# Designing a minibinder against a DUF4286 family protein

The target is a DUF4286 family protein from Bacteroidota.

Target sequence: MIIYNVTVKIDNSVHDEWLEWMKEVHIPDVMATGLFIDSKICKVVVDDDDGGTYSIQYTANSMDDYNKYQKEFAAKLQEEHTTKYKDKFVAFRTIMVVSKEFKL

Starting binder sequence: RIVEVTVQIPTAKGGNHSNDEKLVKVILDADKNTLKLILDGKETTINADSDDEIEKYAKDNGLQPKALLFVVKYLKHLAKQ

Backbone model:
Amino acid sequence: MIIYNVTVKIDNSVHDEWLEWMKEVHIPDVMATGLFIDSKICKVVVDDDDGGTYSIQYTANSMDDYNKYQKEFAAKLQEEHTTKYKDKFVAFRTIMVVSKEFKL
Amino acid sequence: RIVEVTVQIPTAKGGNHSNDEKLVKVILDADKNTLKLILDGKETTINADSDDEIEKYAKDNGLQPKALLFVVKYLKHLAKQ
């Protein structure tokens, strides 16, 4: 299993509308590709945050599914976000391989 | 305290588009206030408390300065936990 994590700092001037758009439009569109089995959007608890820092996590069944997302969908979906919120956010990405999952 | 991450950082030309990112290994030594940055096999060590050095590294390597500053700020936050 692969976790595709996007860490975003969103400018306070657009925070509420961005968060609603993420929940209602952008994340559902990423999920609609069928390449991720679940997603979470989490507010990161940090001090001195002028806007909001969020972690958006997408779980893929395999590296192949993640690579297919990057090849076929990522450019268009990320361009939609960047065009809408130009100069209002910064982001970086982390790709993680799940070593073990623990459940209660 | 040492905190390390390998991250995809946006290039100056690509905005926050994933196809226009570079993979950078970032190692914060919080006790020494040093950053070790590894990009394309090349290692650079800079002052972790100097925004000017962080911005210069980003510009010299085609990275968005704001994105690298954000990564460093985030690592400093993790080092406090």

Every structure and binding outcome here is a computed prediction, not a measurement.

## The binder's loop and the target's Arg93

The binder's Glu21, in a loop, lies against the target's Arg93 and forms a salt bridge with it. Is E21D harmful or helpful? Very helpful, by prediction, and it becomes the running best. Asp21 keeps the bridge, while the binder's Asn16 gains hydrogen bonds to target Gln78 and Arg93. The shorter acid may let the loop settle closer.

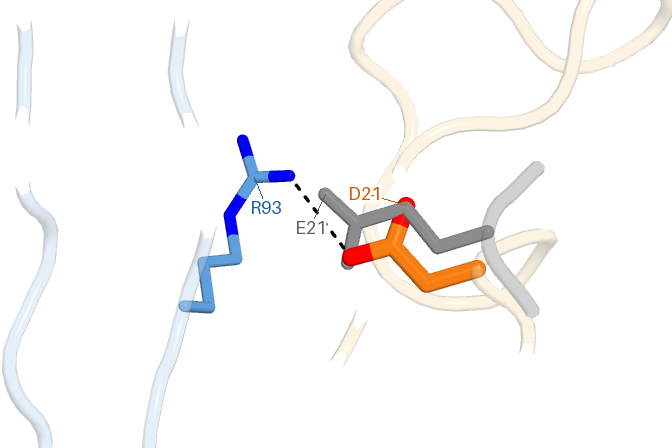
E21D beside the target's Arg93, with the old side chain gray, the new one orange and target residues blue. Here and below, any dashes link polar atoms that lie close in one sampled model; the text follows the consensus of the predictions, so the two can differ.

N16K and D21Y replace both of those loop partners of target Arg93. Is predicted binding diminished? Yes, greatly. Lys16 finds no stable partner and Tyr21 only grazes target Gln70. Losing either the hydrogen bonds or the salt bridge could be responsible.

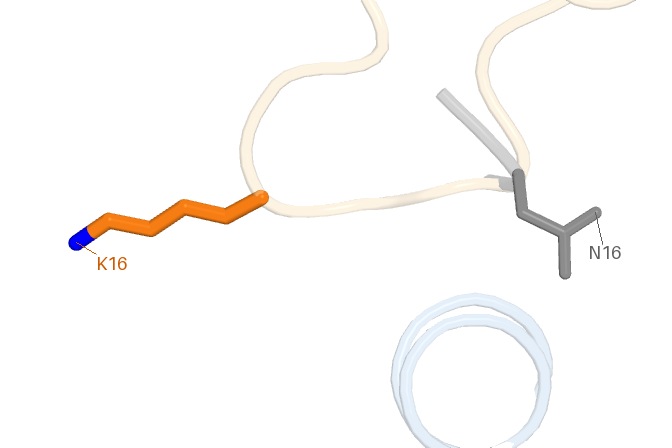
N16K, with the old binder laid onto the new pose and no target residue near enough to draw.

## The strand and helix around the target's Phe92

The binder's Gln8, in its first strand, pairs backbones with target Arg93, while Phe70, in its second helix, nestles among target strand residues including Thr7, Val8, Val90 and Phe92. Which should bind more tightly, a variant with Q8G and F70V or the running best? The running best, by far. Gly8 keeps only the backbone pairing, and Val70 reaches only Val90 and Phe92, so both mutations probably sacrifice useful packing.

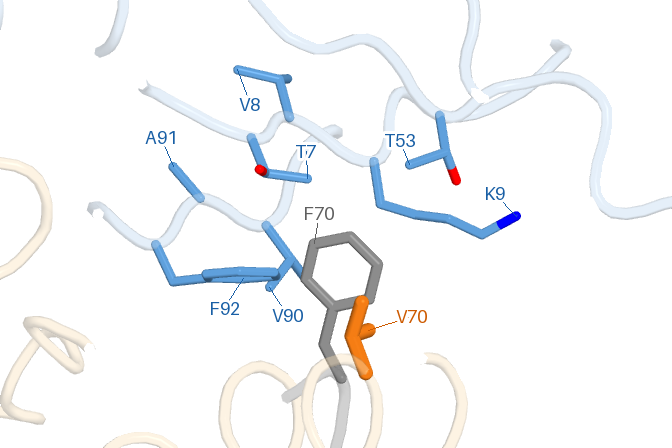
F70V among the target's Thr7, Val8, Lys9, Val90 and Phe92.

On that helix, Lys66 skims target Val90 and Tyr74 rests on target Thr7 and Phe92. True or false: K66M with Y74L would boost affinity? False; predicted affinity falls sharply. Met66 remains marginal, Leu74 loses Thr7, and the binder's Asn16 sheds hydrogen bonds. Leucine may cover this surface less well than a ring.

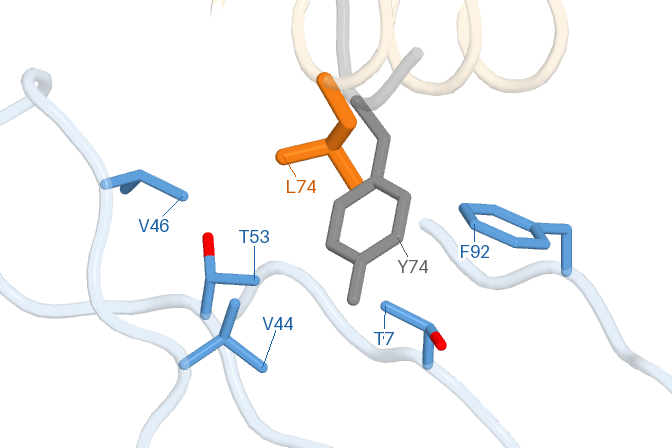
Y74L near the target's Thr7, Val44, Val46 and Phe92.

Does Y74W, which puts a larger ring at that same spot, bind less well than the running best? Yes, far less well in the prediction. Trp74 meets target Val44, Val46 and Phe92, but the binder's His77 loses its hydrogen bond to the backbone of target Val45. The added bulk may displace this neighbor.

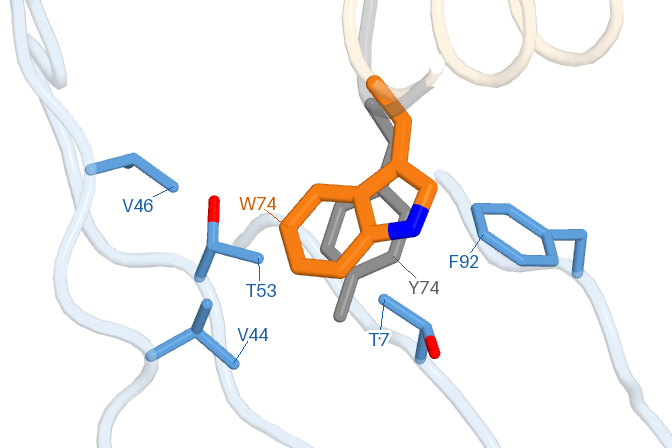
Y74W near the target's Thr7, Val44, Val46 and Phe92.

## The loop along the target's helices, and contacts beyond it

The binder's Asn19 hydrogen-bonds to the backbone of target Gln70. Would N19G be expected to raise or lower binding? Lower it, most likely. Gly19 hardly reaches Gln70, and the missing bond or a floppier loop could explain the cost.

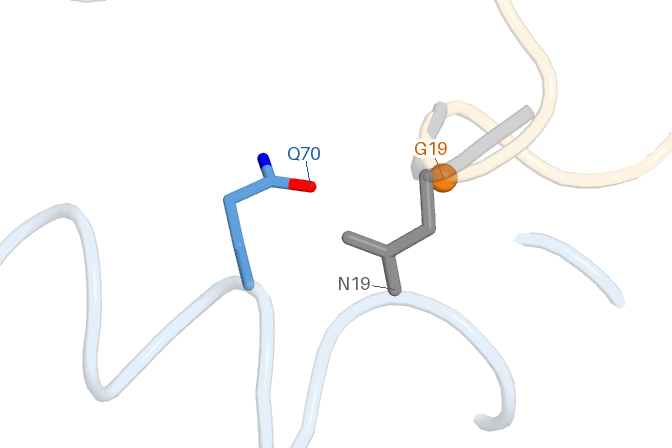
N19G beside the target's Gln70.

The binder's Asn16 hydrogen-bonds to target Gln78, Thr82 and Arg93, while its Lys73 sits near the similarly charged target Lys9. Is N16H with K73N harmful or helpful? Very harmful, the prediction says. Asn73 removes the repulsion but finds no partner, and His16 merely leans on Thr82. The lost hydrogen bonds probably outweigh any relief.

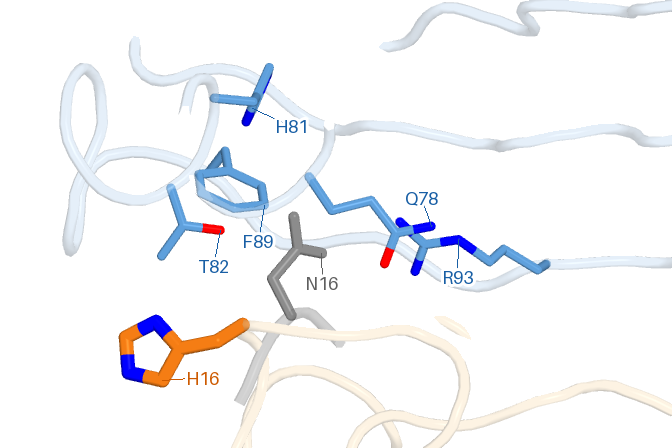
N16H among the target's Gln78, Thr82, Phe89 and Arg93.

The binder's Gln8 lies against target Arg93 and Ile95, and its His17 hydrogen-bonds to target Glu79. Do Q8N and H17N diminish binding? No; predicted binding is enhanced, and both join the running best. Asn8 keeps its backbone pairing and packing with Arg93 but leaves Ile95, while Asn17 trades Glu79 for packing against target Ala75. These contacts do not readily explain the gain.

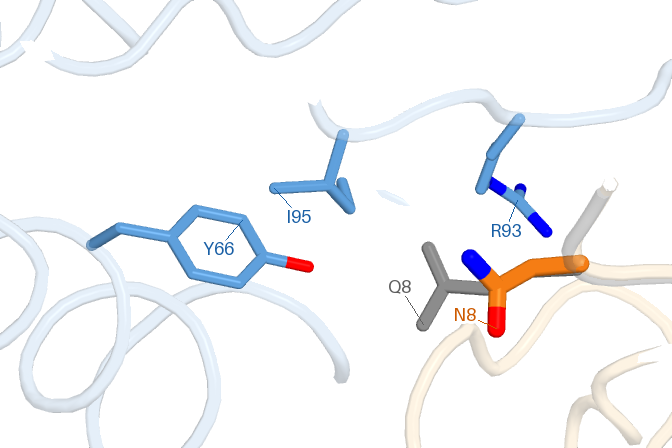
Q8N near the target's Tyr66, Arg93 and Ile95.

## The helix across the target's sheet

The binder's Lys66 still skims target Val90, and Tyr74 rests on target Phe92. Compare a variant carrying K66V and Y74N with the running best: which is predicted to hold tighter? The running best, by a wide margin. The binder shifts, Val66 makes no lasting contact, and Asn74 just brushes target Met96. Tyrosine's ring may help seat the helix.

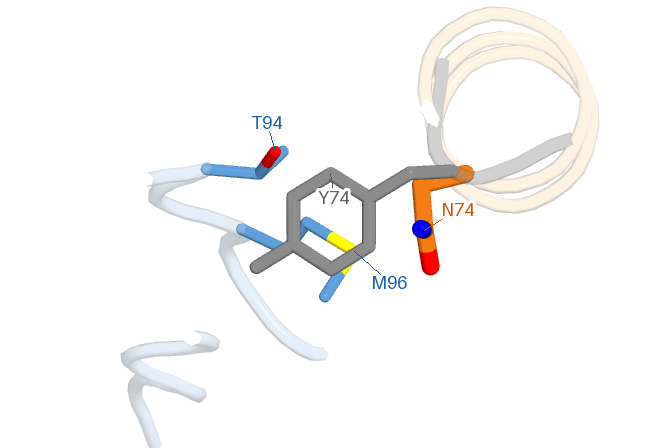
Y74N near the target's Thr94 and Met96, with the old binder laid onto the new pose.

N19R and Y74L alter the binder's contacts with target Gln70 and Phe92, respectively. True or false: together they would boost affinity? False; computed affinity goes down. Leu74 still meets Phe92, but Arg19 loses the hydrogen bond to Gln70, as glycine did. Either mutation could contribute.

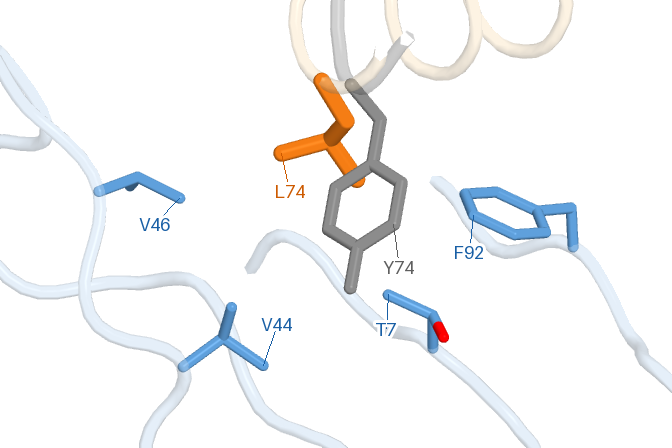
Y74L beside the target's Thr7, Val44, Val46 and Phe92.

The binder's Ala67 scarcely reaches target Val90 and Ala91. Does the A67H variant bind less well than the running best? Yes, less well by prediction. Yet His67 presses on Val90 and hydrogen-bonds to the Ala91 backbone, and binder Lys66 gains a salt bridge to target Asp87. Binder Pro10 does lose Ala91, but the contacts offer no clear explanation.

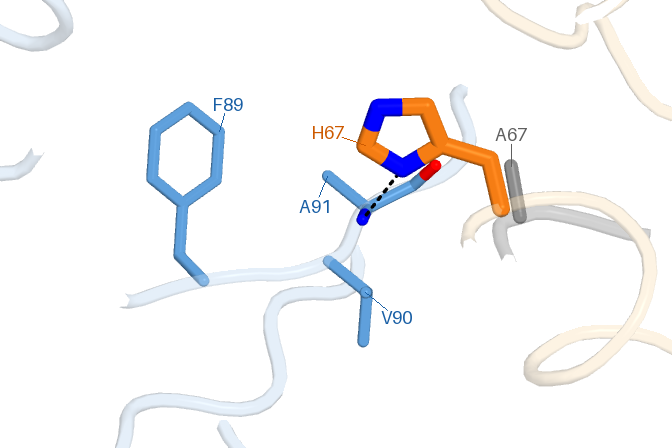
A67H beside the target's Phe89, Val90 and Ala91.

## Around the target's Gln78, Ala91 and Arg93

In the binder's loop, Asn17 touches target Ala75, Ser18 hydrogen-bonds to target Gln70 and Gln78, and Asn19 bonds to Gln70. Should N17D, S18V and N19Q together raise or lower binding? Lower it, most likely, and steeply. Gln19 keeps its bond, but Asp17 nearly leaves Ala75 and Val18 offers only packing. Losing serine's hydroxyl is one plausible cause.

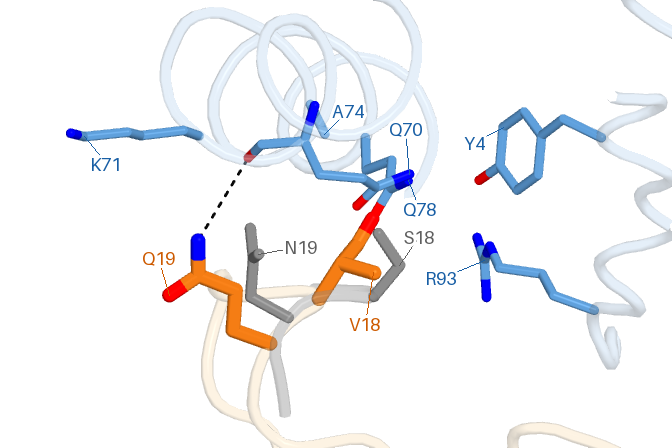
S18V and N19Q near the target's Gln70, Gln78 and Arg93.

The binder's Asn16 bonds to target Gln78, Thr82 and Arg93, Ala67 grazes target Val90 and Ala91, and Lys73 faces target Lys9. Is combining N16Y, A67H and K73E harmful or helpful? Helpful, the computation suggests, and all three enter the running best. Tyr16 lies against target Gln78, Phe89, Ala91 and Arg93, keeping its backbone bond to Arg93. Glu73 turns a repulsion into a salt bridge with Lys9. His67 repeats the contacts it made when it hurt alone, so the gain probably comes from one or both of the other mutations, or from the combination.

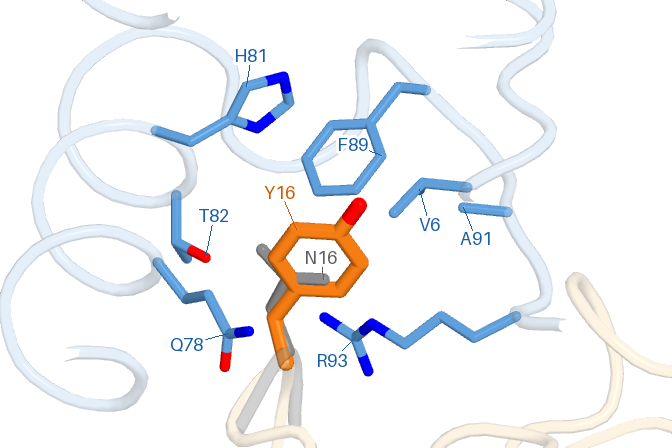
N16Y among the target's Gln78, Phe89, Ala91 and Arg93.

The binder's Ser18 bonds to target Gln70 and Gln78, His67 bonds to target Ala91, and Tyr74 covers target Phe92. Is predicted binding diminished by S18T, H67I and Y74L? Yes, severely. Thr18 preserves serine's bonds and Leu74 stays on Phe92, but Ile67 cannot make histidine's bond, and binder Asn19 loses its own to Gln70. No single mutation can be blamed.

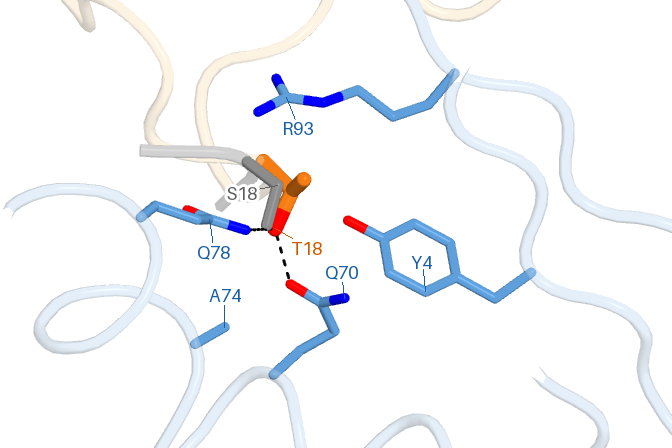
S18T near the target's Tyr4, Gln70, Gln78 and Arg93.

N8Q and Y16H change the binder's strand partner of target Arg93 and its ring beside target Phe89 and Ala91. Which is expected to bind more tightly, this variant or the running best? The running best, by a long way. Gln8 retains only the backbone pairing, and His16 moves to target Glu79 and Thr82. Vacating tyrosine's niche probably contributes.

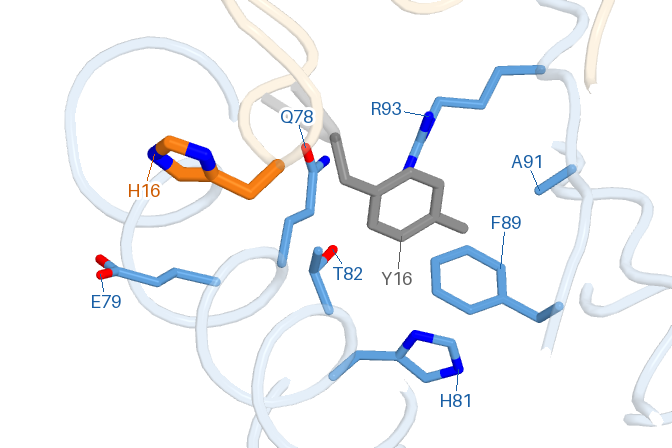
Y16H near the target's Glu79, Thr82, Phe89, Ala91 and Arg93.

The binder's Asp21 sits against target Arg93 in a salt bridge. True or false: reverting it with D21E would boost affinity? False; modelled affinity drops sharply. Glu21 keeps the bridge, but binder Tyr16 loses target Gln78, and binder Lys66 loses target Asp87. As in the first trial, the acid's length seems to affect how other residues sit.

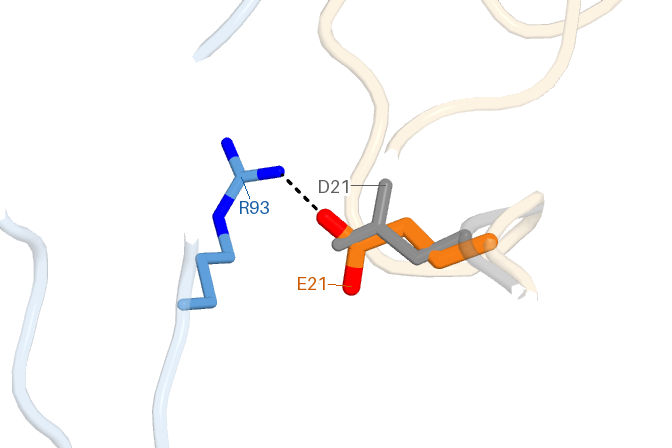
D21E beside the target's Arg93.

## Aromatic side chains and the paired strand

The binder's Tyr16 fills the niche by target Phe89, and Phe70 spans the target's sheet from Thr7 to Phe92. Does a variant with Y16E and F70Y bind less well than the running best? Yes, far less well by prediction. No reliable bound arrangement emerges, so new contacts cannot be read. Added charge or polarity may suit these packing sites poorly.

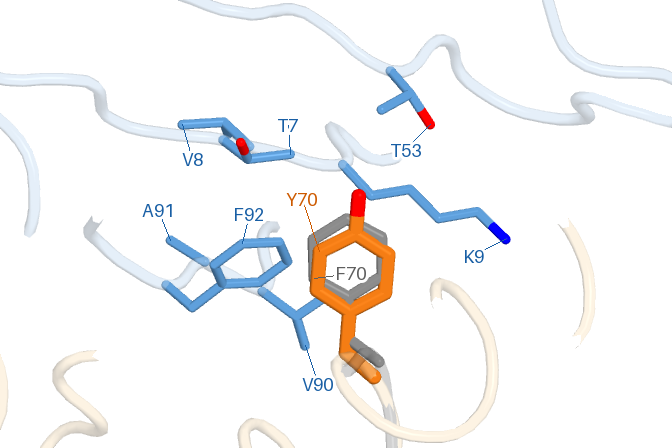
F70Y with the target's Thr7, Val8, Lys9, Val90 and Phe92.

The binder's Asn8 both pairs with and leans on target Arg93. Would N8T be expected to raise or lower binding? Lower it, and by a lot. Thr8 keeps only the backbone bond, while binder Tyr16 leaves target Gln78, Phe89 and Ala91. Asparagine may help hold Arg93 where the loop needs it.

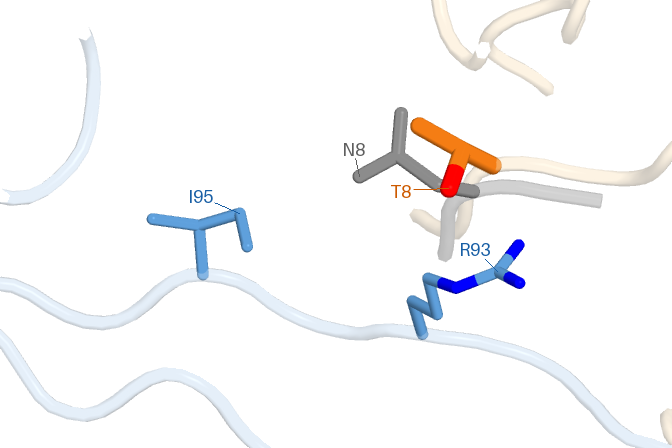
N8T beside the target's Arg93 and Ile95.

The binder's Asn8, Tyr16 and Asp21 all touch target Arg93. Is combining N8Q, Y16H and D21S harmful or helpful? Very harmful, according to the prediction. Gln8 maintains the backbone pairing, but neither His16 nor Ser21 keeps a stable contact, suggesting that the loop has lost much of its grip.

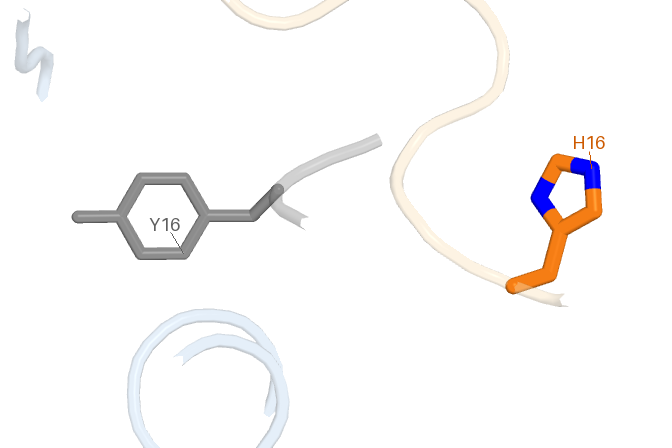
Y16H, with the old binder laid onto the new pose and no target residue close enough to show.

## The interface as a whole

The best design overall carries Q8N, N16Y, H17N, E21D, A67H and K73E, and is predicted to bind far better than the starting binder, with a confidently modelled interface.

Final binder sequence: RIVEVTVNIPTAKGGYNSNDDKLVKVILDADKNTLKLILDGKETTINADSDDEIEKYAKDNGLQPKHLLFVVEYLKHLAKQ

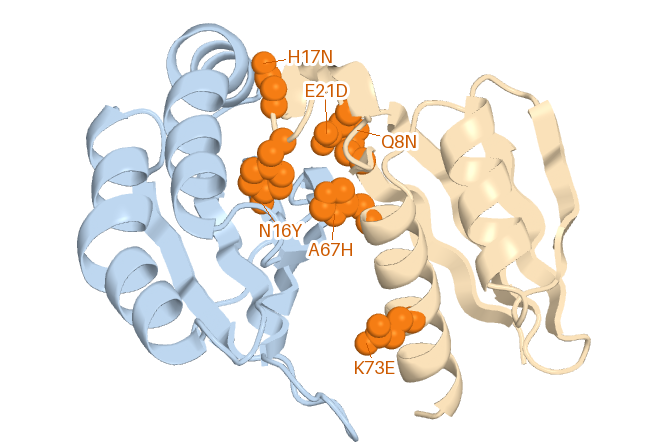
The final complex, with the target pale blue, the binder pale orange and side chains that differ from the start as orange spheres.

The predictions favor a binder that surrounds the target's Arg93, with asparagine on the paired strand at position 8, tyrosine at 16 and aspartate at 21. The preference for that short acid is the best supported, having been tested alone in both directions. Small polar side chains at binder positions 17 to 19 suit the target's Gln70, Ala75 and Gln78.

On the binder's helix, the predictions favor Phe70, Val71 and Tyr74 over target Phe92, with His77 reaching the backbone of target Val45. Binder Glu73 complements target Lys9, although it and His67 appear in an improvement only as part of a combination.

The changes to avoid are glutamate at 21, threonine at 8, glycine at 19 and tryptophan at 74. Histidine at 16 and smaller side chains at 70 or 74 also fare poorly, though they are tested only alongside other mutations.